# Variants of a minibinder against a MerR family regulator

The target was a MerR family transcriptional regulator from Sphingomonadaceae.

Target sequence, possibly a single domain: MRIGEVSKATGLKIETIRFYETEGLTTCDRRSDSNYRLYGQAQVDRLSFIKRARDLGFTLEQVRGLLELTDDPRGSCVEIDTIVVAHLAEVDRKLAALQTLRKELVERLECCVGLSTGKSR

Starting binder sequence: NNGGEDEKEKEEHRQEDIYIIEEMIKELKELLKELGGEDKDVKKAIKYLKKLLKKAKADPDVKELDRLATEAVKAVFAVQ

Here is the predicted structure of the unmutated complex.
Amino acid sequence: MRIGEVSKATGLKIETIRFYETEGLTTCDRRSDSNYRLYGQAQVDRLSFIKRARDLGFTLEQVRGLLELTDDPRGSCVEIDTIVVAHLAEVDRKLAALQTLRKELVERLECCVGLSTGKSR
Amino acid sequence: NNGGEDEKEKEEHRQEDIYIIEEMIKELKELLKELGGEDKDVKKAIKYLKKLLKKAKADPDVKELDRLATEAVKAVFAVQ
Repeated sequence: MRIGEVSKATGLKIETIRFYETEGLTTCDRRSDSNYRLYGQAQVDRLSFIKRARDLGFTLEQVRGLLELTDDPRGSCVEIDTIVVAHLAEVDRKLAALQTLRKELVERLECCVGLSTGKSR
Repeated sequence: NNGGEDEKEKEEHRQEDIYIIEEMIKELKELLKELGGEDKDVKKAIKYLKKLLKKAKADPDVKELDRLATEAVKAVFAVQ
């Protein structure tokens, strides 16, 4: 796939894909004889993961850490479990923060439109 | 044996890199308008990108064009 097709498939702007390459978060699959970038499904899936994580509020450095986990083909179950547990803890913290924000927004909306069922603040 | 198609692929690649620089100039111009037209760093980035675009349109080889587009990307993200 050429970069324009990848942009459509992932929802990332072409310049953002090029920027992620400059930051070492991704690479193209190969280059043609004419030196233009070609992307395979693995690169599309990686870029889609980066976009999902960024949309959820992960920093670029946090995304880099998550990608390093998936790039390590270690066979040790104990080492893999430790790395996975650390990243899951970070994901759980983000989920809890989003749930708290959602609760605050719902409470603010209920206060303004009177959807509260008579409970005090 | 398909040199005409190889030349077509090279031209499409040139247009992609030129498009990237042009789009980033447009985005910086919109940012400058949002800032009231008076941001010196954004103005300098637009001027720099216009120089890169001029070089890209002067028909450089494929590696130089890729370098120019890469420099444009770096410059834009540095001011955002």

All structures and outcomes here were computed, so the rankings reflect predicted interface scores and not measured affinities.

## 1. Aspartate 6 to glutamate

Changing the binder's aspartate 6 to glutamate left predicted affinity about the same. In helix 1, Asp6 only grazed target Ser34, and Glu6, with the same charge and an extra methylene, did no more. The starting design was kept.

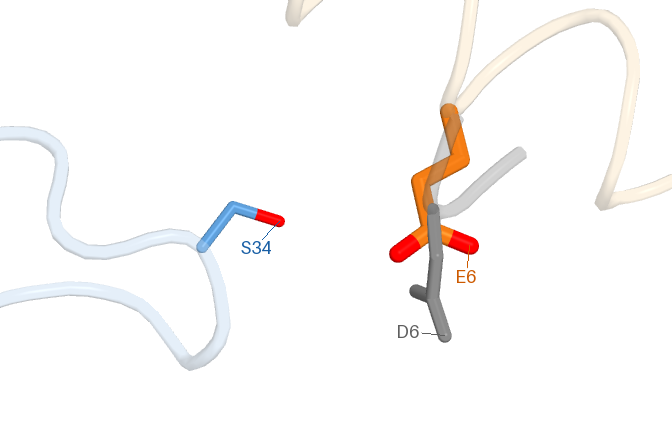
Aspartate 6 to glutamate, with the old side chain in gray, the new one in orange and target Ser34 in blue. The close-ups each come from a single predicted structure, whose polar contacts are dashed; the text follows the consensus of the predictions, so the two can differ.

## 2. Alanine 69 to tryptophan

Predicted affinity fell with the substitution of alanine 69 to tryptophan, in helix 3. Ala69 had made glancing contact with target Arg18, and the variant could not be placed confidently. There may be too little room there for an indole ring.

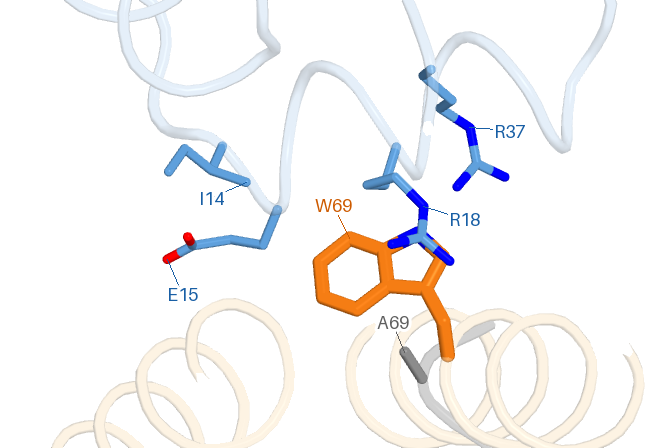
Alanine 69 to tryptophan, overlaid on the earlier pose, with target Ile14, Glu15, Arg18 and Arg37.

## 3. Valine 73 to arginine

Valine 73 to arginine, a turn further along helix 3, was inferior by the score. Val73 had rested against target Arg18 and Phe19, whereas the variant had no reliable pose. A long cationic side chain probably fits this patch poorly and may repel Arg18.

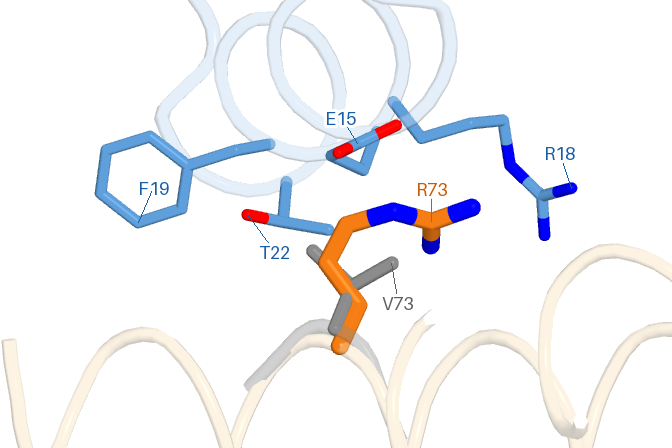
Valine 73 to arginine, overlaid on the earlier pose, with target Glu15, Arg18, Phe19 and Thr22.

## 4. Isoleucine 20 to histidine

With isoleucine 20 changed to histidine, the binder was predicted to bind more weakly. From helix 1, Ile20 had packed against target Ile14 and Arg18; where the histidine would sit was uncertain. Its polar ring is plausibly a poor replacement for an aliphatic group beside Ile14.

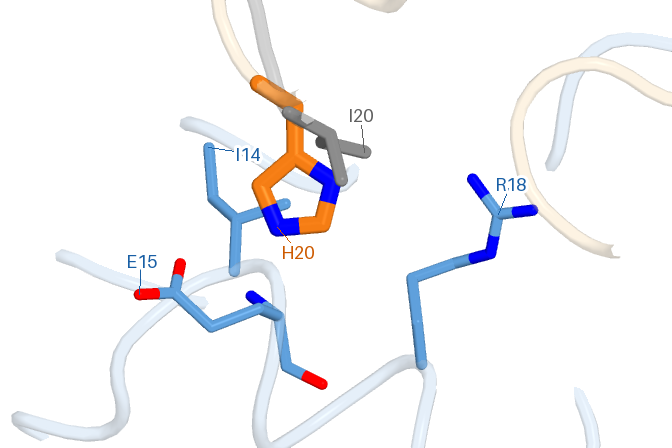
Isoleucine 20 to histidine, overlaid on the earlier pose, with target Ile14, Glu15 and Arg18.

## 5. Aspartate 6 to leucine

Changing aspartate 6 to leucine raised predicted affinity, and this variant became the best design so far. Where Asp6 had only brushed target Ser34, Leu6 lay against target Asp33, and binder Glu9 gained a hydrogen bond to Ser34. Leucine can probably settle on this loop because it offers nonpolar surface without the negative charge that aspartate or glutamate would bring near Asp33.

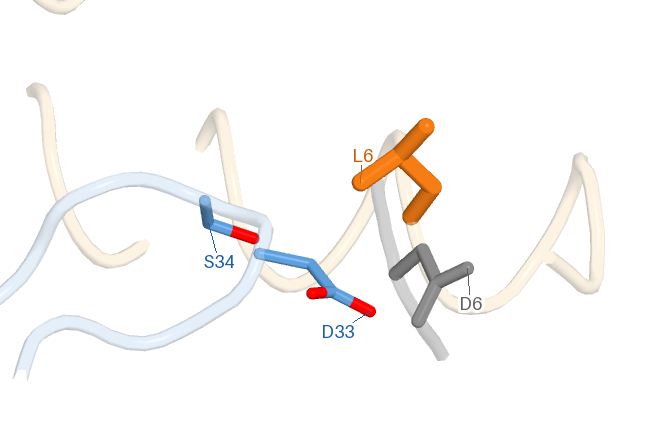
Aspartate 6 to leucine, with target Asp33 and Ser34.

## 6. Glutamate 9 to tyrosine

Made in the Leu6 design, the substitution of glutamate 9 to tyrosine lowered predicted affinity sharply. Glu9, in helix 1, had hydrogen-bonded to target Ser34 and leaned against target Tyr36. No dependable pose emerged for the variant, and a bulky phenol likely cannot reproduce the carboxylate's hydrogen-bond geometry.

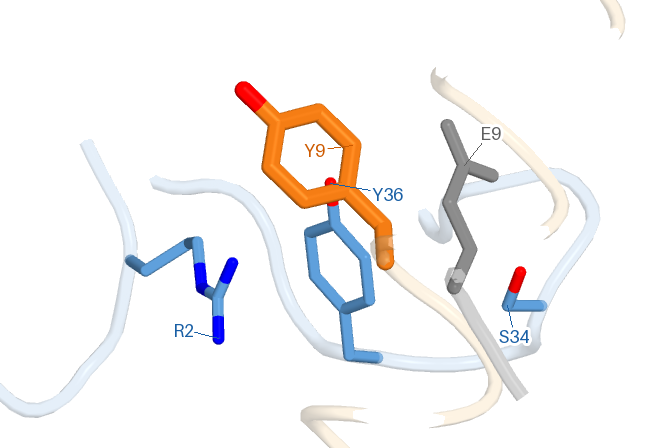
Glutamate 9 to tyrosine, overlaid on the earlier pose, with target Arg2, Ser34 and Tyr36.

## 7. Threonine 70 to tyrosine

By the score, threonine 70 to tyrosine was far inferior to the best design so far. Thr70 had formed a hydrogen bond from helix 3 to target Arg18, while the variant's placement was unresolved. Tyrosine also has a hydroxyl, but holds it much farther from the backbone, presumably too far to serve the same partner.

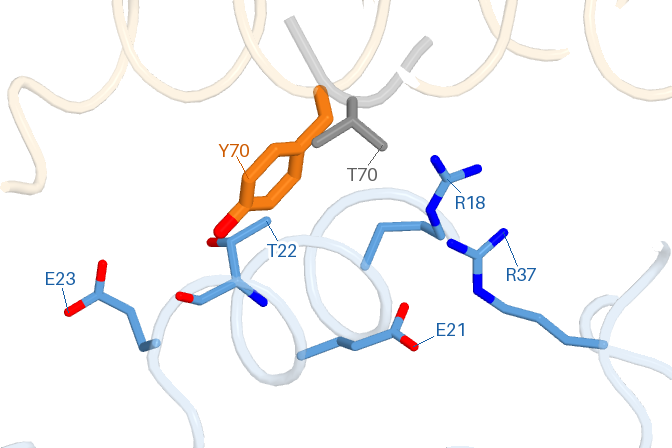
Threonine 70 to tyrosine, overlaid on the earlier pose, with target Arg18, Glu21, Thr22, Glu23 and Arg37.

## 8. Phenylalanine 77 to glycine

The phenylalanine 77 to glycine variant was predicted to bind much more weakly. Near the end of helix 3, Phe77 had packed against target Phe19, and without it the complex could not be modelled with confidence. Losing the aromatic contact is the likely cause, though glycine may also loosen the helix.

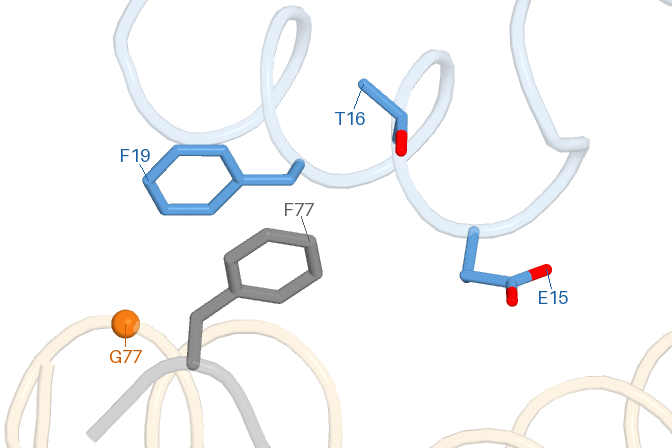
Phenylalanine 77 to glycine, with target Glu15, Thr16 and Phe19.

## 9. Leucine 6 to arginine

Predicted affinity was lower after changing leucine 6 to arginine, so Leu6 stayed. The leucine had rested on target Asp33, and although arginine could in principle pair with that carboxylate, the variant had no convincing pose. Leucine outranked aspartate and arginine, and glutamate only matched aspartate, suggesting that nonpolar packing suits this position better than either charge.

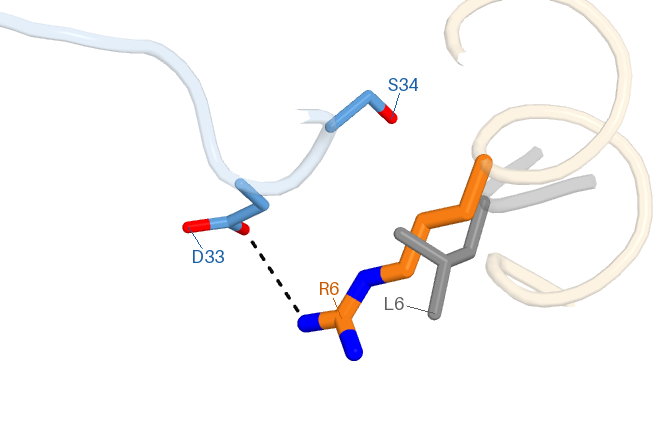
Leucine 6 to arginine, with target Asp33 and Ser34.

## 10. Tyrosine 19 to tryptophan

In helix 1, tyrosine 19 to tryptophan proved inferior by the score. Tyr19 had only skimmed target Ile14, and the variant could not be positioned reliably. So marginal a contact does not explain the result.

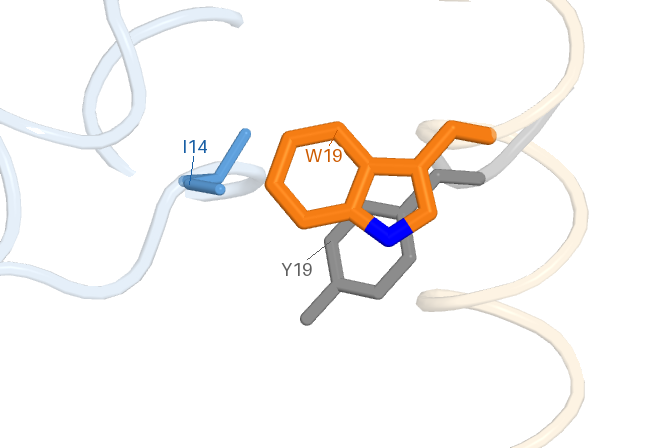
Tyrosine 19 to tryptophan, with target Ile14.

## 11. Glutamate 27 to histidine

When glutamate 27 was changed to histidine, predicted affinity fell. Glu27, in helix 1, had formed a salt bridge with target Lys13 while lying near the like charge of target Glu15. His27 made no persistent contact with the target, so the salt bridge was apparently worth more than any relief from repulsion.

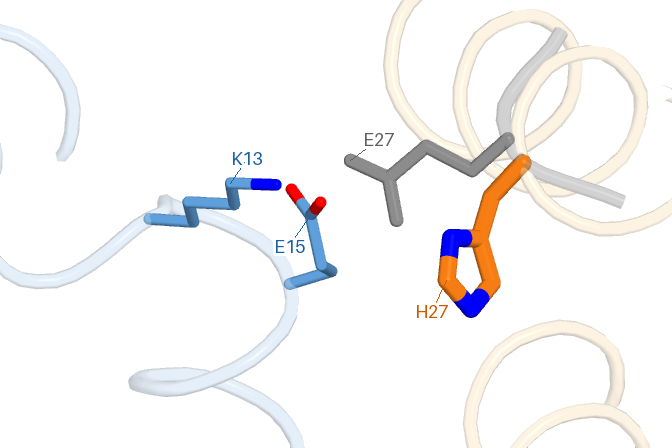
Glutamate 27 to histidine, with target Lys13 and Glu15.

## 12. Lysine 63 to isoleucine

Lysine 63 to isoleucine was superior by the score, and Ile63 joined Leu6 in the best design so far. At this helix 3 position, both side chains made only faint contact with target Asn35, which leaves the gain unexplained. Removing a positive charge from a helix that faces several target arginines might have helped.

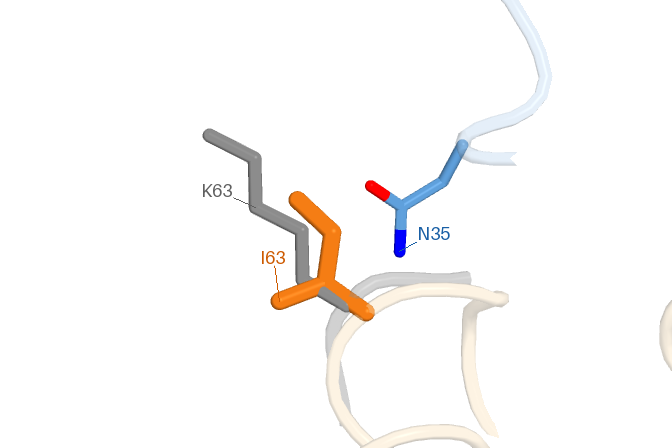
Lysine 63 to isoleucine, with target Asn35.

## 13. Glutamate 12 to aspartate

Predicted affinity fell steeply on changing glutamate 12 to aspartate. Glu12 had reached from helix 1 to form a salt bridge with target Arg2, and the variant's binding mode was uncertain. Since the charge was preserved, the shorter reach or lower helix propensity of aspartate may be responsible.

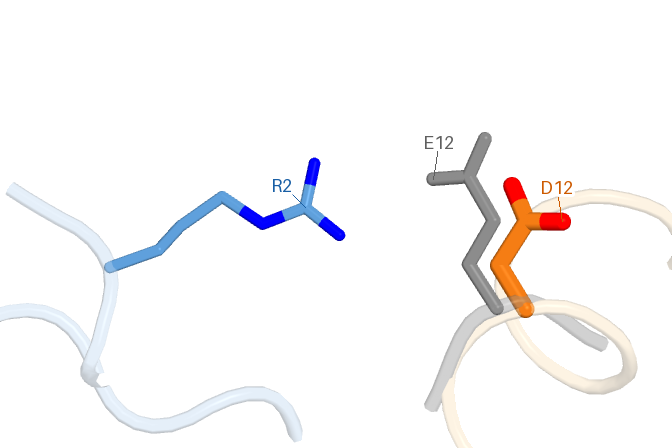
Glutamate 12 to aspartate, overlaid on the earlier pose, with target Arg2.

## 14. Glutamate 12 to lysine

Changing glutamate 12 to lysine gave a much lower predicted affinity than that of the best design so far. The acidic partner of target Arg2 became a cation, and no trustworthy pose was found. Repulsion could contribute, but together with the aspartate result this suggests that both side-chain length and charge matter.

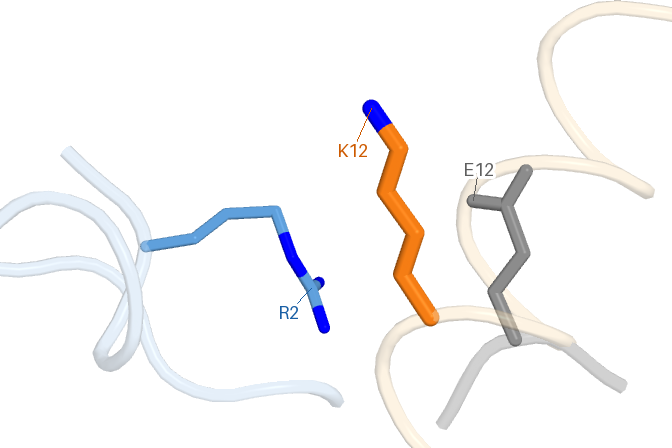
Glutamate 12 to lysine, with target Arg2.

## 15. Threonine 70 to tryptophan

With threonine 70 changed to tryptophan, the binder was predicted to bind far more weakly. The substitution removed the small residue that hydrogen-bonded to target Arg18 and left the complex poorly defined. As with tyrosine, a large ring probably cannot fit where helix 3 meets the target.

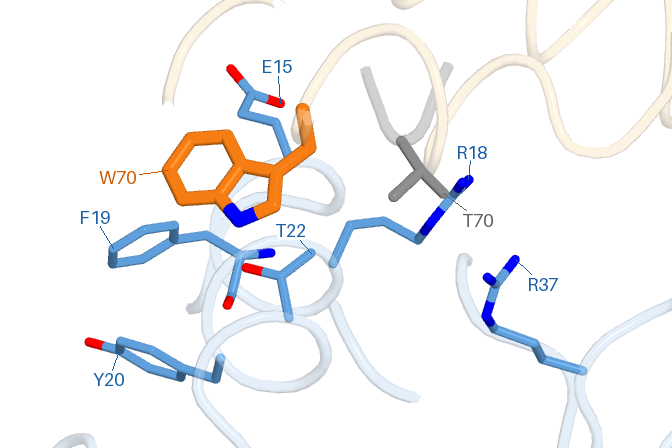
Threonine 70 to tryptophan, overlaid on the earlier pose, with target Glu15, Arg18, Phe19, Tyr20, Thr22 and Arg37.

## 16. Isoleucine 20 to leucine

The isoleucine 20 to leucine variant was predicted to bind more tightly, and the substitution was kept. In the best design so far, Ile20 had packed against target Ile14, whereas Leu20 reached both Ile14 and Glu15. Elsewhere, binder Glu16 gained a hydrogen bond to target Tyr36, and binder Glu12 lost its salt bridge to target Arg2. Unlike histidine, leucine keeps the position aliphatic, and its different branching may let helix 1 seat more comfortably.

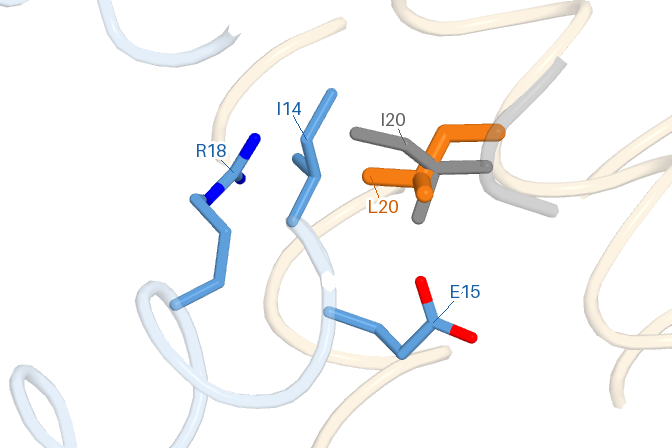
Isoleucine 20 to leucine, with target Ile14, Glu15 and Arg18.

## The final design and what the target wants

The best design overall combined aspartate 6 to leucine, lysine 63 to isoleucine and isoleucine 20 to leucine. It was far superior to the start by the score, and its interface was predicted with confidence.

Final binder sequence: NNGGELEKEKEEHRQEDIYLIEEMIKELKELLKELGGEDKDVKKAIKYLKKLLKKAKADPDVIELDRLATEAVKAVFAVQ

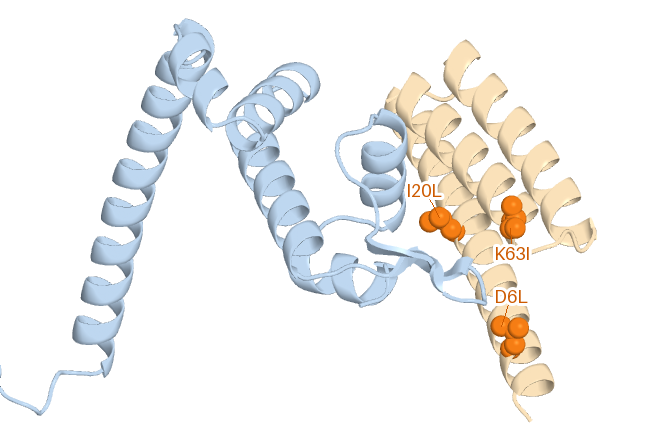
The whole final complex, with the target in pale blue, the binder in pale orange and the side chains that differ from the start as orange spheres.

The predictions favor a binder that lays two helices against the target and presents nonpolar side chains to the target helix bearing Ile14, Glu15, Arg18 and Phe19. Binder Leu20, Met24, Val73 and Phe77 supplied that packing. Away from this patch, leucine was preferred at binder position 6, against the target's Asp33 and Ser34 loop, and isoleucine outranked lysine at position 63 for reasons that remained unclear.

The modelled interface also matched the target's basic residues with acidic ones. Binder Asp66 formed salt bridges with target Arg18, Arg31 and Arg37, and binder Asp17 with Arg18, although neither aspartate was varied. Among the polar positions that were, the predictions favor a small hydrogen-bonding residue at 70 for target Arg18, glutamate at 9 for target Ser34 and glutamate at 27 for target Lys13. They also favor glutamate at 12, though its salt bridge was absent from the final model and may not be the whole reason.

The predictions argue against large aromatics at binder positions 9, 69 and 70, tryptophan at 19, arginine at 6 or 73, histidine at 20 or 27, aspartate or lysine at 12, and glycine in place of the ring at 77.